Side-chain swaps in a minibinder against ribonuclease H

A proline in a short loop, next to a stretch of β-strands, is the landmark of the surface examined here. The target is ribonuclease H from Alphaproteobacteria, and the binder is a 64-residue helical miniprotein. All structures and binding effects come from prediction rather than measurement, so they are informed guesses.

Target sequence: MKTTAFENLNCIIYTDGACLGNPGKGGWAAVIIEPSGEREIVGCEKFTTNNRMELMAVIRALKEIKPNSQISLFSDSKYVIDGITKWIKNWKMNNWQTASKKQIKNLDLWKDLDELTSKFEITWNWVKGHSTDEYNNKVDRLARNEAERII

Starting binder sequence: QTPEEVRRIIKRIRPLIRLAKFRAKQARESKGSTRRKRIRIILSIIELTIQLIEAIIELIRLLQ

Modelled complex:
Amino acid sequence: MKTTAFENLNCIIYTDGACLGNPGKGGWAAVIIEPSGEREIVGCEKFTTNNRMELMAVIRALKEIKPNSQISLFSDSKYVIDGITKWIKNWKMNNWQTASKKQIKNLDLWKDLDELTSKFEITWNWVKGHSTDEYNNKVDRLARNEAERII
Amino acid sequence: QTPEEVRRIIKRIRPLIRLAKFRAKQARESKGSTRRKRIRIILSIIELTIQLIEAIIELIRLLQ
């Protein structure tokens, strides 16, 4: 019998990253939906890339969730979804190198994400960007707004 | 009962409905899954149902 399940058996997360220029001013956002309510987290970086912001959104969202939680995560980033569901297994087997033995881009964030995901049961869901999905549209706006607020 | 209290309860209900719809879809798609996974989905649905009922009762109480 699991005694920790009541708050985090039902967790849905939407994430997105945005960059004004690539590289350039960037923002990331997540919307976390739990039985207790929903909440938003955001952040920004003055000089970054779109893919780094997409990864950062996932990393920062997972840090907000209690360990041993069941999570359904939605992202419109094929980079993030393909990386975590397809590429990362081979990267780890090849000592964090591509099949051609080149350095993996954003390796620092991929290692952080890999460590975090071990703490959860995550279902990864790709969602088409700029669709009718209310929460994906919300997190896209939040990420872009954060990037635009950088002076 | 104030408009703020009503608004707060409505904000609780929306995520509960969203989660319930997601779990119902998951249950339909998880036929053939392990017993442990099916039990976890059922427990999740029961938890959401209880919380939704509590929120609805509280809303009704505020509107009397």

Each mutant carries two swaps in the binder and is compared with the parent, the best design up to that point. The starting design has no reliably predicted position on the target.

Mutant 1. With threonine 2 to isoleucine and lysine 11 to arginine, the predicted grip on the target is about as tight as before. Position 2 lies in a loop and position 11 in helix 1, where the swap keeps a positive charge. Neither design docks convincingly, so there are no contacts to compare, and the parent stays.

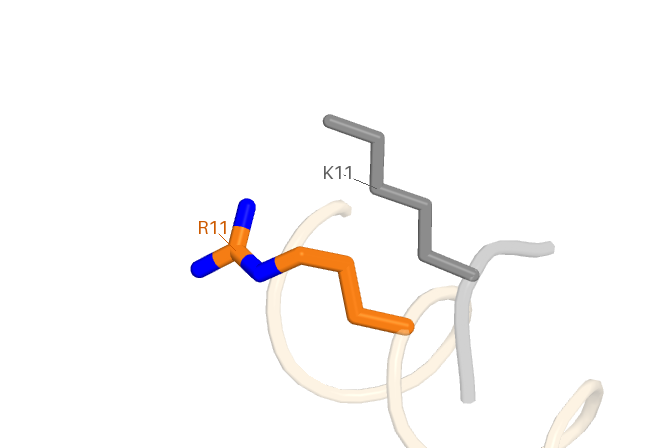
Lysine 11 to arginine, with no target residue near enough to draw; in all close-ups the old side chain is gray, the new one orange and target residues blue. Here and below, any dashes link polar atoms that lie close in one sampled model; the description keeps to bonds found in a majority of the models.

Mutant 2. Leucine 19 to histidine and serine 44 to leucine are together predicted to harm binding. The pair makes helix 1 more polar and helix 2 more hydrophobic. The binder's placement remains uncertain, so contacts cannot explain the decline. Both swaps are dropped.

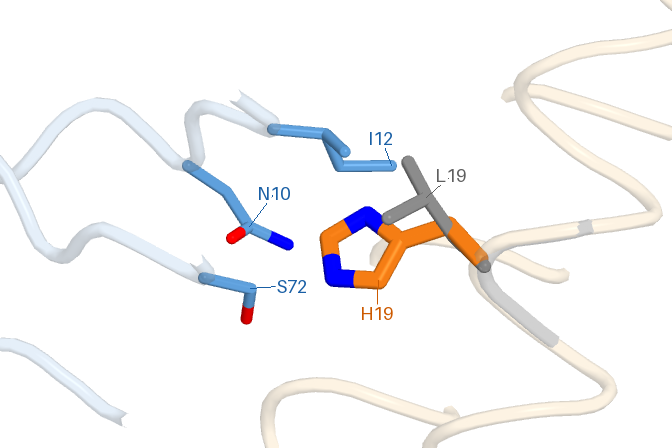
Leucine 19 to histidine near the target's Asn10, Ile12 and Ser72, with the old binder laid onto the new pose.

Mutant 3. If arginine 18 to histidine and leucine 19 to isoleucine are applied, binding is expected to go up. A well-defined complex appears, with helix 1 against the target. The binder's His18 rests on the target's Ile33 and Tyr135, while its Ile19 packs against Asn10, Ile12, Ile33, Glu34 and Pro35. A branched hydrocarbon plausibly suits this largely nonpolar patch, although either swap could be responsible. This mutant becomes the parent.

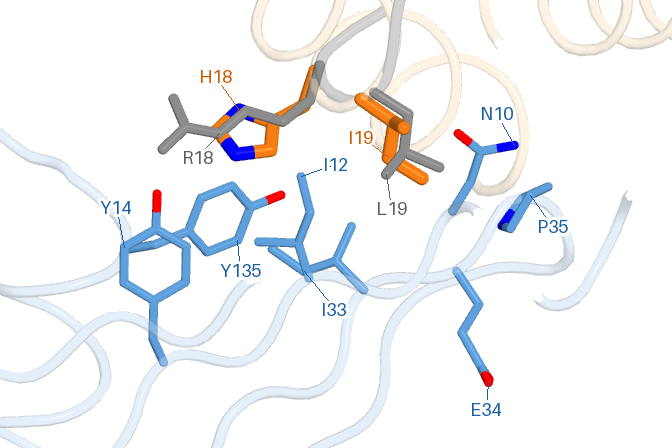
Arginine 18 to histidine and leucine 19 to isoleucine among the target's Ile12, Tyr14, Ile33, Pro35 and Tyr135.

Mutant 4. Modelled binding with isoleucine 19 to asparagine and leucine 48 to tyrosine worsens sharply. In the parent, Ile19 covers the nonpolar patch and Leu48, on helix 2, lies against the target's Asn10 and Pro35. The mutant has no dependable placement. Burying a polar amide at 19 or fitting a large ring at 48 could each be costly, and neither is kept.

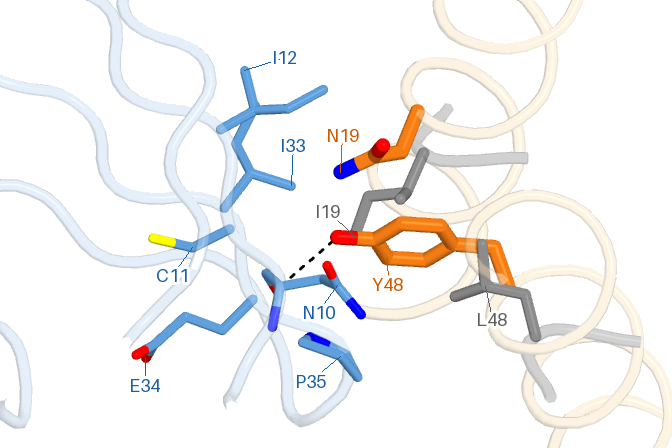
Isoleucine 19 to asparagine and leucine 48 to tyrosine beside the target's Asn10, Ile12, Ile33 and Pro35.

Mutant 5. For arginine 14 to valine with leucine 48 to glutamine, the computed result is a large loss relative to the parent. The binder's Arg14, in helix 1, forms a salt bridge with the target's Glu134 that valine cannot make, and glutamine offers Pro35 a more polar partner than leucine does. Either may explain why the complex is no longer well defined. The parent is retained.

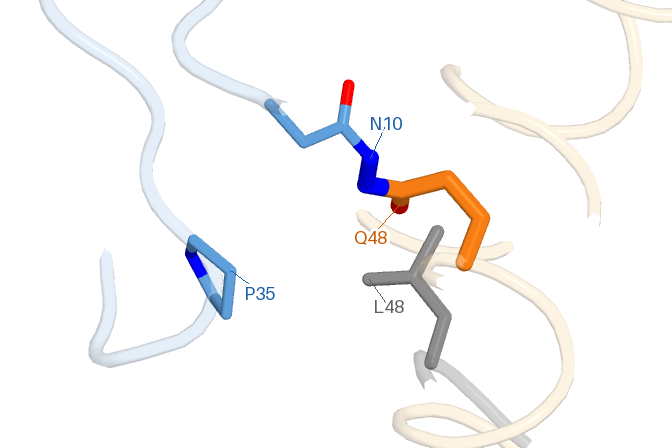
Leucine 48 to glutamine next to the target's Asn10 and Pro35.

Mutant 6. Phenylalanine 22 to isoleucine with arginine 40 to alanine gives a stronger predicted binder. On helix 1, Ile22 keeps phenylalanine's contacts with the target's Ile12 and Phe74 but not with Ser72. On helix 2, Ala40 gives up a salt bridge to the target's Glu121. The binder's His18 leaves Ile33 and hydrogen bonds to Tyr14, and its Gln26 gains a hydrogen bond to Ser72. The smaller side chain at 22 may let the helix settle against the strands. Both swaps are carried forward.

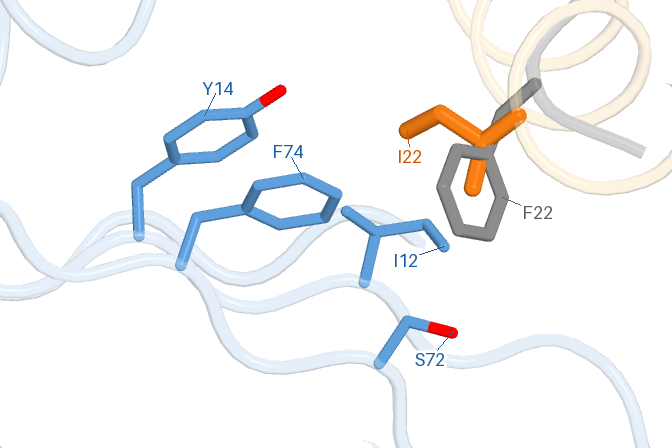
Phenylalanine 22 to isoleucine facing the target's Ile12, Tyr14, Ser72 and Phe74.

Mutant 7. With arginine 14 to phenylalanine and glutamine 26 to leucine, the modelled grip is far looser, and no reliable arrangement is found. In this parent, Arg14 only grazes the target's Glu38, Glu134 and Tyr135, whereas Gln26, on helix 1, hydrogen bonds to Ser72. Leucine cannot replace that bond, which is a likely cost, though the ring at 14 may also interfere. The parent stays.

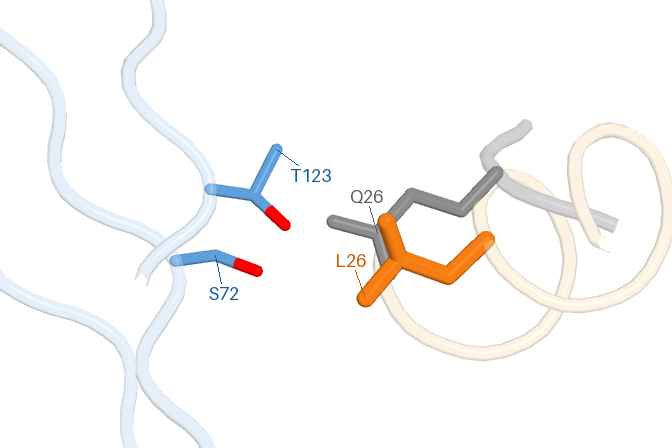
Glutamine 26 to leucine near the target's Ser72 and Thr123.

Mutant 8. Proline 15 to alanine and alanine 20 to leucine are predicted to benefit binding. Ala15 sits against the target's Gly37 just as proline did, and position 20 makes no lasting contact in either form. The binder's Arg12 newly hydrogen bonds to the backbone of Pro35 and packs against Ser36. Proline disrupts helical hydrogen bonding, so its removal may regularize helix 1, but the two swaps are not tested apart. This is the new parent.

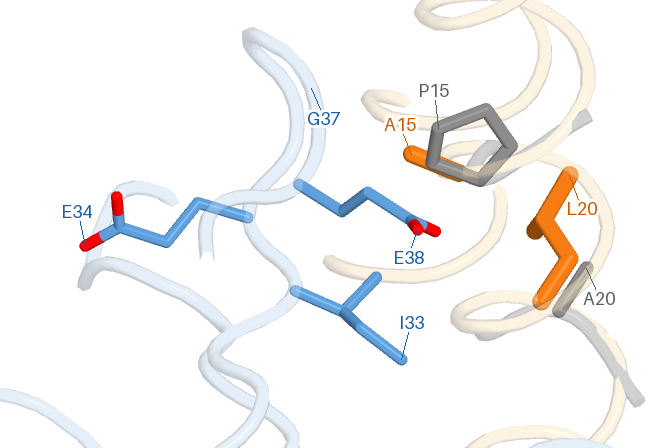
Proline 15 to alanine and alanine 20 to leucine, shown with the target's Ile33, Glu34, Gly37 and Glu38.

Mutant 9. If arginine 12 to lysine and arginine 23 to asparagine are applied in helix 1, predicted binding stays roughly flat. Lys12 still touches the target's Ser36 but loses the hydrogen bond to the Pro35 backbone. Asn23 keeps the bond to Asn10 and loses the one to Gln70. The lost bonds apparently matter little, perhaps because water competes for them. The parent keeps both arginines.

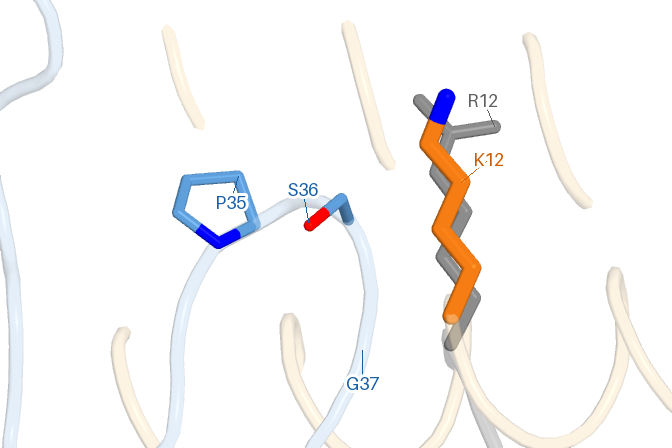
Arginine 12 to lysine beside the target's Pro35, Ser36 and Gly37.

Mutant 10. Computed binding with alanine 15 to arginine and leucine 48 to histidine worsens greatly. Arg15 keeps contact with the target's Gly37, reaches Ile33 and hydrogen bonds to the backbone of Glu34 and Pro35, while His48 keeps Pro35 but leaves Asn10. The binder shifts, however, and its Arg12, Leu16 and Ile19 lose contact with Ser36, Pro35 and Glu34, respectively. The long arginine may pry helix 1 away from the loop at a cost that its new bonds do not repay. Neither swap is adopted.

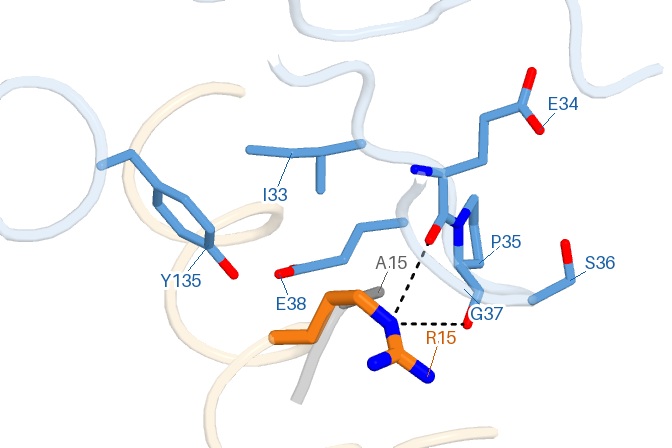
Alanine 15 to arginine along the target's Ile33 to Glu38, with Tyr135 also drawn.

Mutant 11. For arginine 14 to tyrosine with isoleucine 19 to valine, the prediction is a heavy loss against the parent, with no trustworthy docking. Arg14 has no persistent contact in this parent, while Ile19 is central. Valine is just one carbon smaller, which suggests that the patch around the target's Ile12 and Ile33 needs a close fit. An effect of Tyr14 in the binder cannot be excluded, since other replacements of Arg14 also accompany large losses. The parent stands.

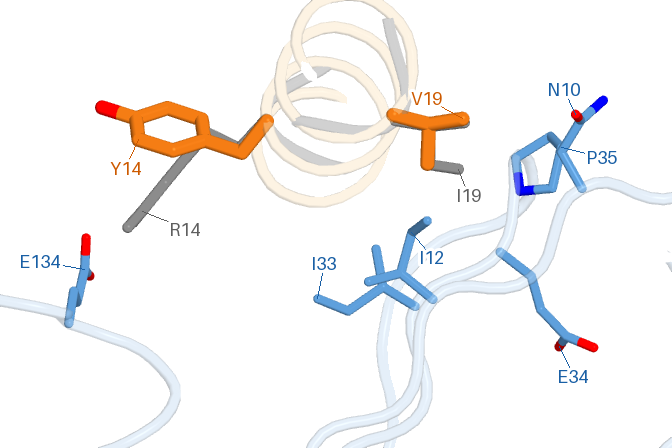
Isoleucine 19 to valine and arginine 14 to tyrosine near the target's Ile12, Ile33, Pro35 and Glu134, with the mutant laid onto the parent's pose.

Mutant 12. Arginine 12 to leucine with glutamate 47 to aspartate gives a much weaker predicted binder. Leu12 keeps contact with the target's Ser36 and loses the bond to the Pro35 backbone, but lysine loses it too in mutant 9 without evident harm. On helix 2, Asp47 packs against the target's Phe6, which glutamate only brushes. Removing the positive charge at 12, or pressing a carboxylate against an aromatic ring, may be the cost; the contacts do not settle it. Both swaps are discarded.

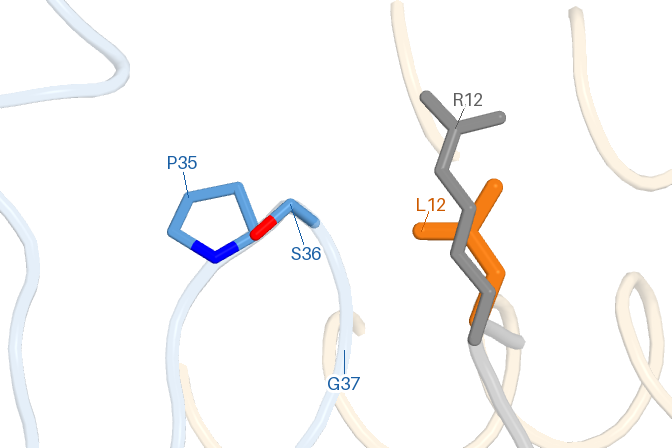
Arginine 12 to leucine beside the target's Pro35, Ser36 and Gly37.

Mutant 13. With glutamine 26 to asparagine and leucine 48 to alanine, the expected grip is looser. Asn26 appears too short to keep the hydrogen bond to the target's Ser72, and Ala48 leaves Pro35 and scarcely reaches Asn10. The binder's Ser44 now bonds to Asn10 through its backbone instead, and its Gln51 packs against Pro35, but these adjustments do not seem to compensate. The parent is unchanged.

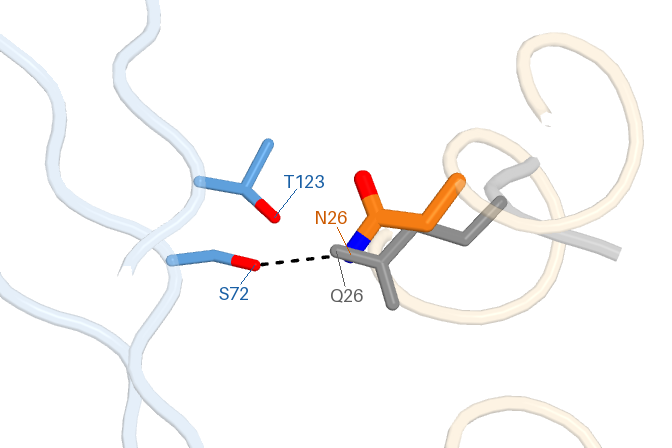
Glutamine 26 to asparagine near the target's Ser72 and Thr123.

Mutant 14. Isoleucine 19 to tryptophan and alanine 40 to methionine are predicted to be very harmful to binding, and the binder loses its defined position. Ala40 has no stable contact to give up, so the likelier cause is at 19. Tryptophan is hydrophobic but probably too bulky for the space that isoleucine fills between the target's Ile12, Ile33 and Pro35. Neither swap is kept.

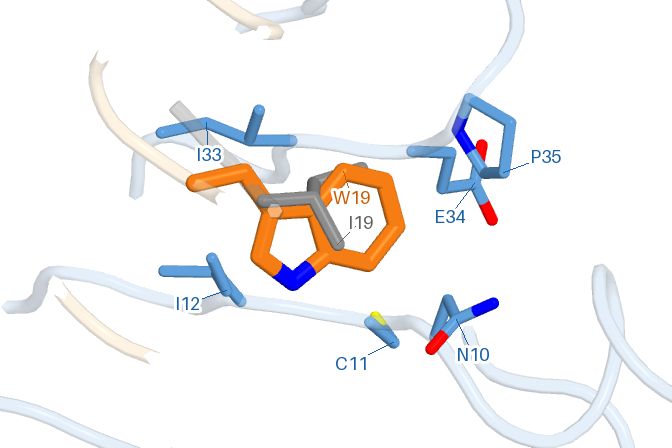
Isoleucine 19 to tryptophan among the target's Asn10, Ile12, Ile33 and Pro35.

Mutant 15. If isoleucine 19 to aspartate and leucine 43 to tyrosine are applied, modelled binding goes down steeply, and the placement becomes uncertain. Leu43, on helix 2, makes no regular contact with the target. Aspartate at 19 would bury a negative charge on the nonpolar patch, close to the target's acidic Glu34, which makes it the more probable cause. The parent stays.

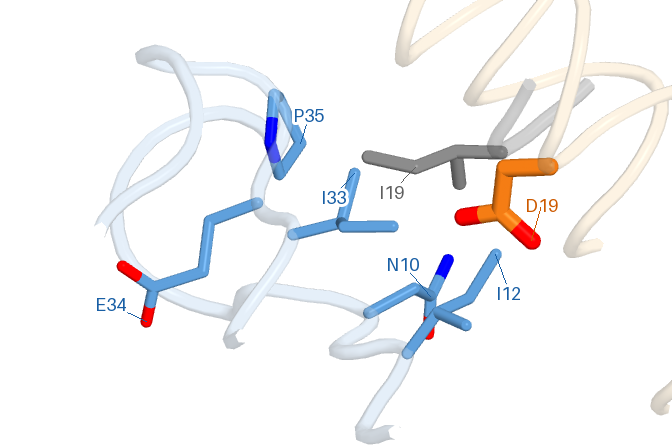
Isoleucine 19 to aspartate beside the target's Ile12, Ile33, Glu34 and Pro35.

Mutant 16. Predicted binding with glutamine 26 to arginine and glutamate 47 to glutamine worsens. The longer Arg26 hydrogen bonds to the target's Thr123 in place of Ser72, and Gln47 moves from slight contact with Phe6 to packing against it. Thr123 may be a poorer partner than Ser72, although the swap at 47 could contribute. Both are dropped.

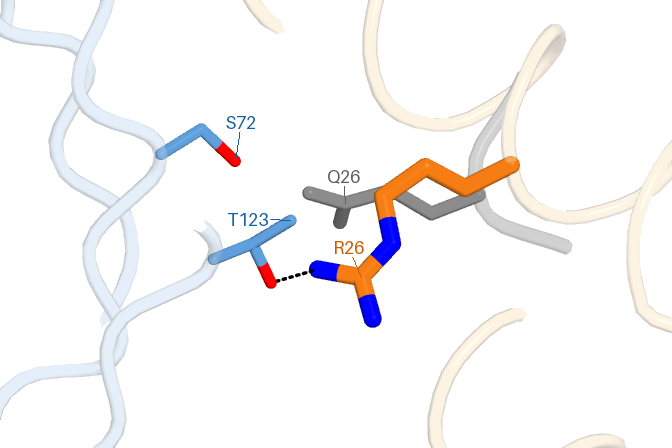
Glutamine 26 to arginine near the target's Ser72 and Thr123.

Mutant 17. For glutamine 26 to glutamate with alanine 27 to phenylalanine, the computed result is a gain over the parent. Glutamate has glutamine's reach and keeps the hydrogen bond to the target's Ser72, where a carboxylate should be a good acceptor. Position 27, also on helix 1, has no consistent contact before or after. The binder's Arg23 now packs against Gln70 and bonds to its backbone, while its Ser44 loses the bond to Asn10. The gain cannot be assigned to one swap, and both are kept.

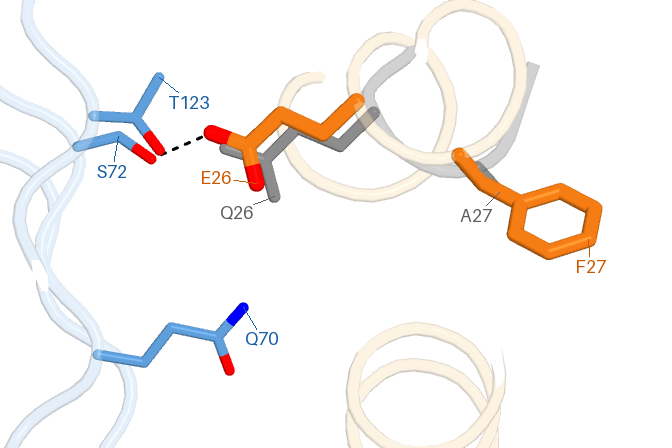
Glutamine 26 to glutamate and alanine 27 to phenylalanine near the target's Gln70, Ser72 and Thr123.

The best design overall is mutant 17, which combines the swaps of mutants 3, 6, 8 and 17. It is predicted to bind far better than the starting design, with a confidently modelled interface.

Final binder sequence: QTPEEVRRIIKRIRALIHILKIRAKEFRESKGSTRRKRIAIILSIIELTIQLIEAIIELIRLLQ

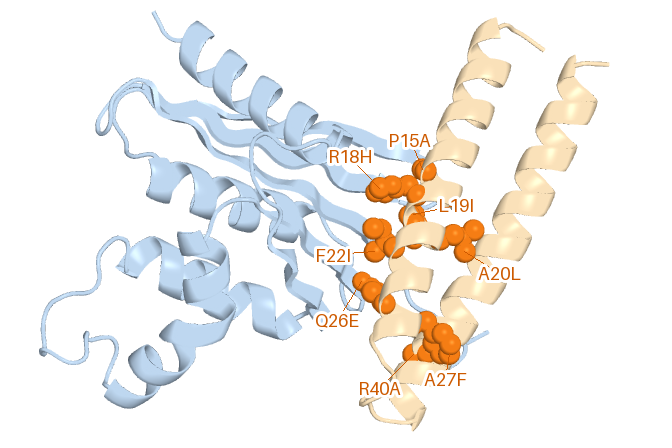
The whole final complex, with the target pale blue, the binder pale orange and side chains that differ from the start as orange spheres.

The predictions favor a binder that lays one helix across the target's strands and the Pro35 loop, with a closely fitted hydrophobic core. Because swaps come in pairs, single-position preferences remain inferences. The best supported is isoleucine at binder position 19, against the target's Ile12, Ile33, Glu34 and Pro35. Mutants with a smaller, larger, polar or charged replacement there all lose their defined placement. The binder's Ile22 extends this core to Phe74, and its Leu16 and Leu48 cover Pro35. Every mutant that replaces Leu48 fares worse.

Around the core, the models favor histidine at binder position 18, bonded to the target's Tyr14 and resting on Ile33 and Tyr135, and a small, helix-friendly residue at 15 opposite Gly37. Position 26 appears to need the length and polarity of glutamate or glutamine to bond to Ser72. The binder's Arg23 bonds to Asn10, Gln70 and Ser72, and its Ser44 to Gln70, though asparagine at 23 and lysine at 12 are tolerated together in an earlier parent.

The predictions argue against changing the size or polarity of positions 19 and 48, crowding the loop from position 15, or giving up the bond to Ser72. They also advise caution in putting hydrophobic residues in place of the binder's Arg12 or Arg14, even though these make few lasting contacts.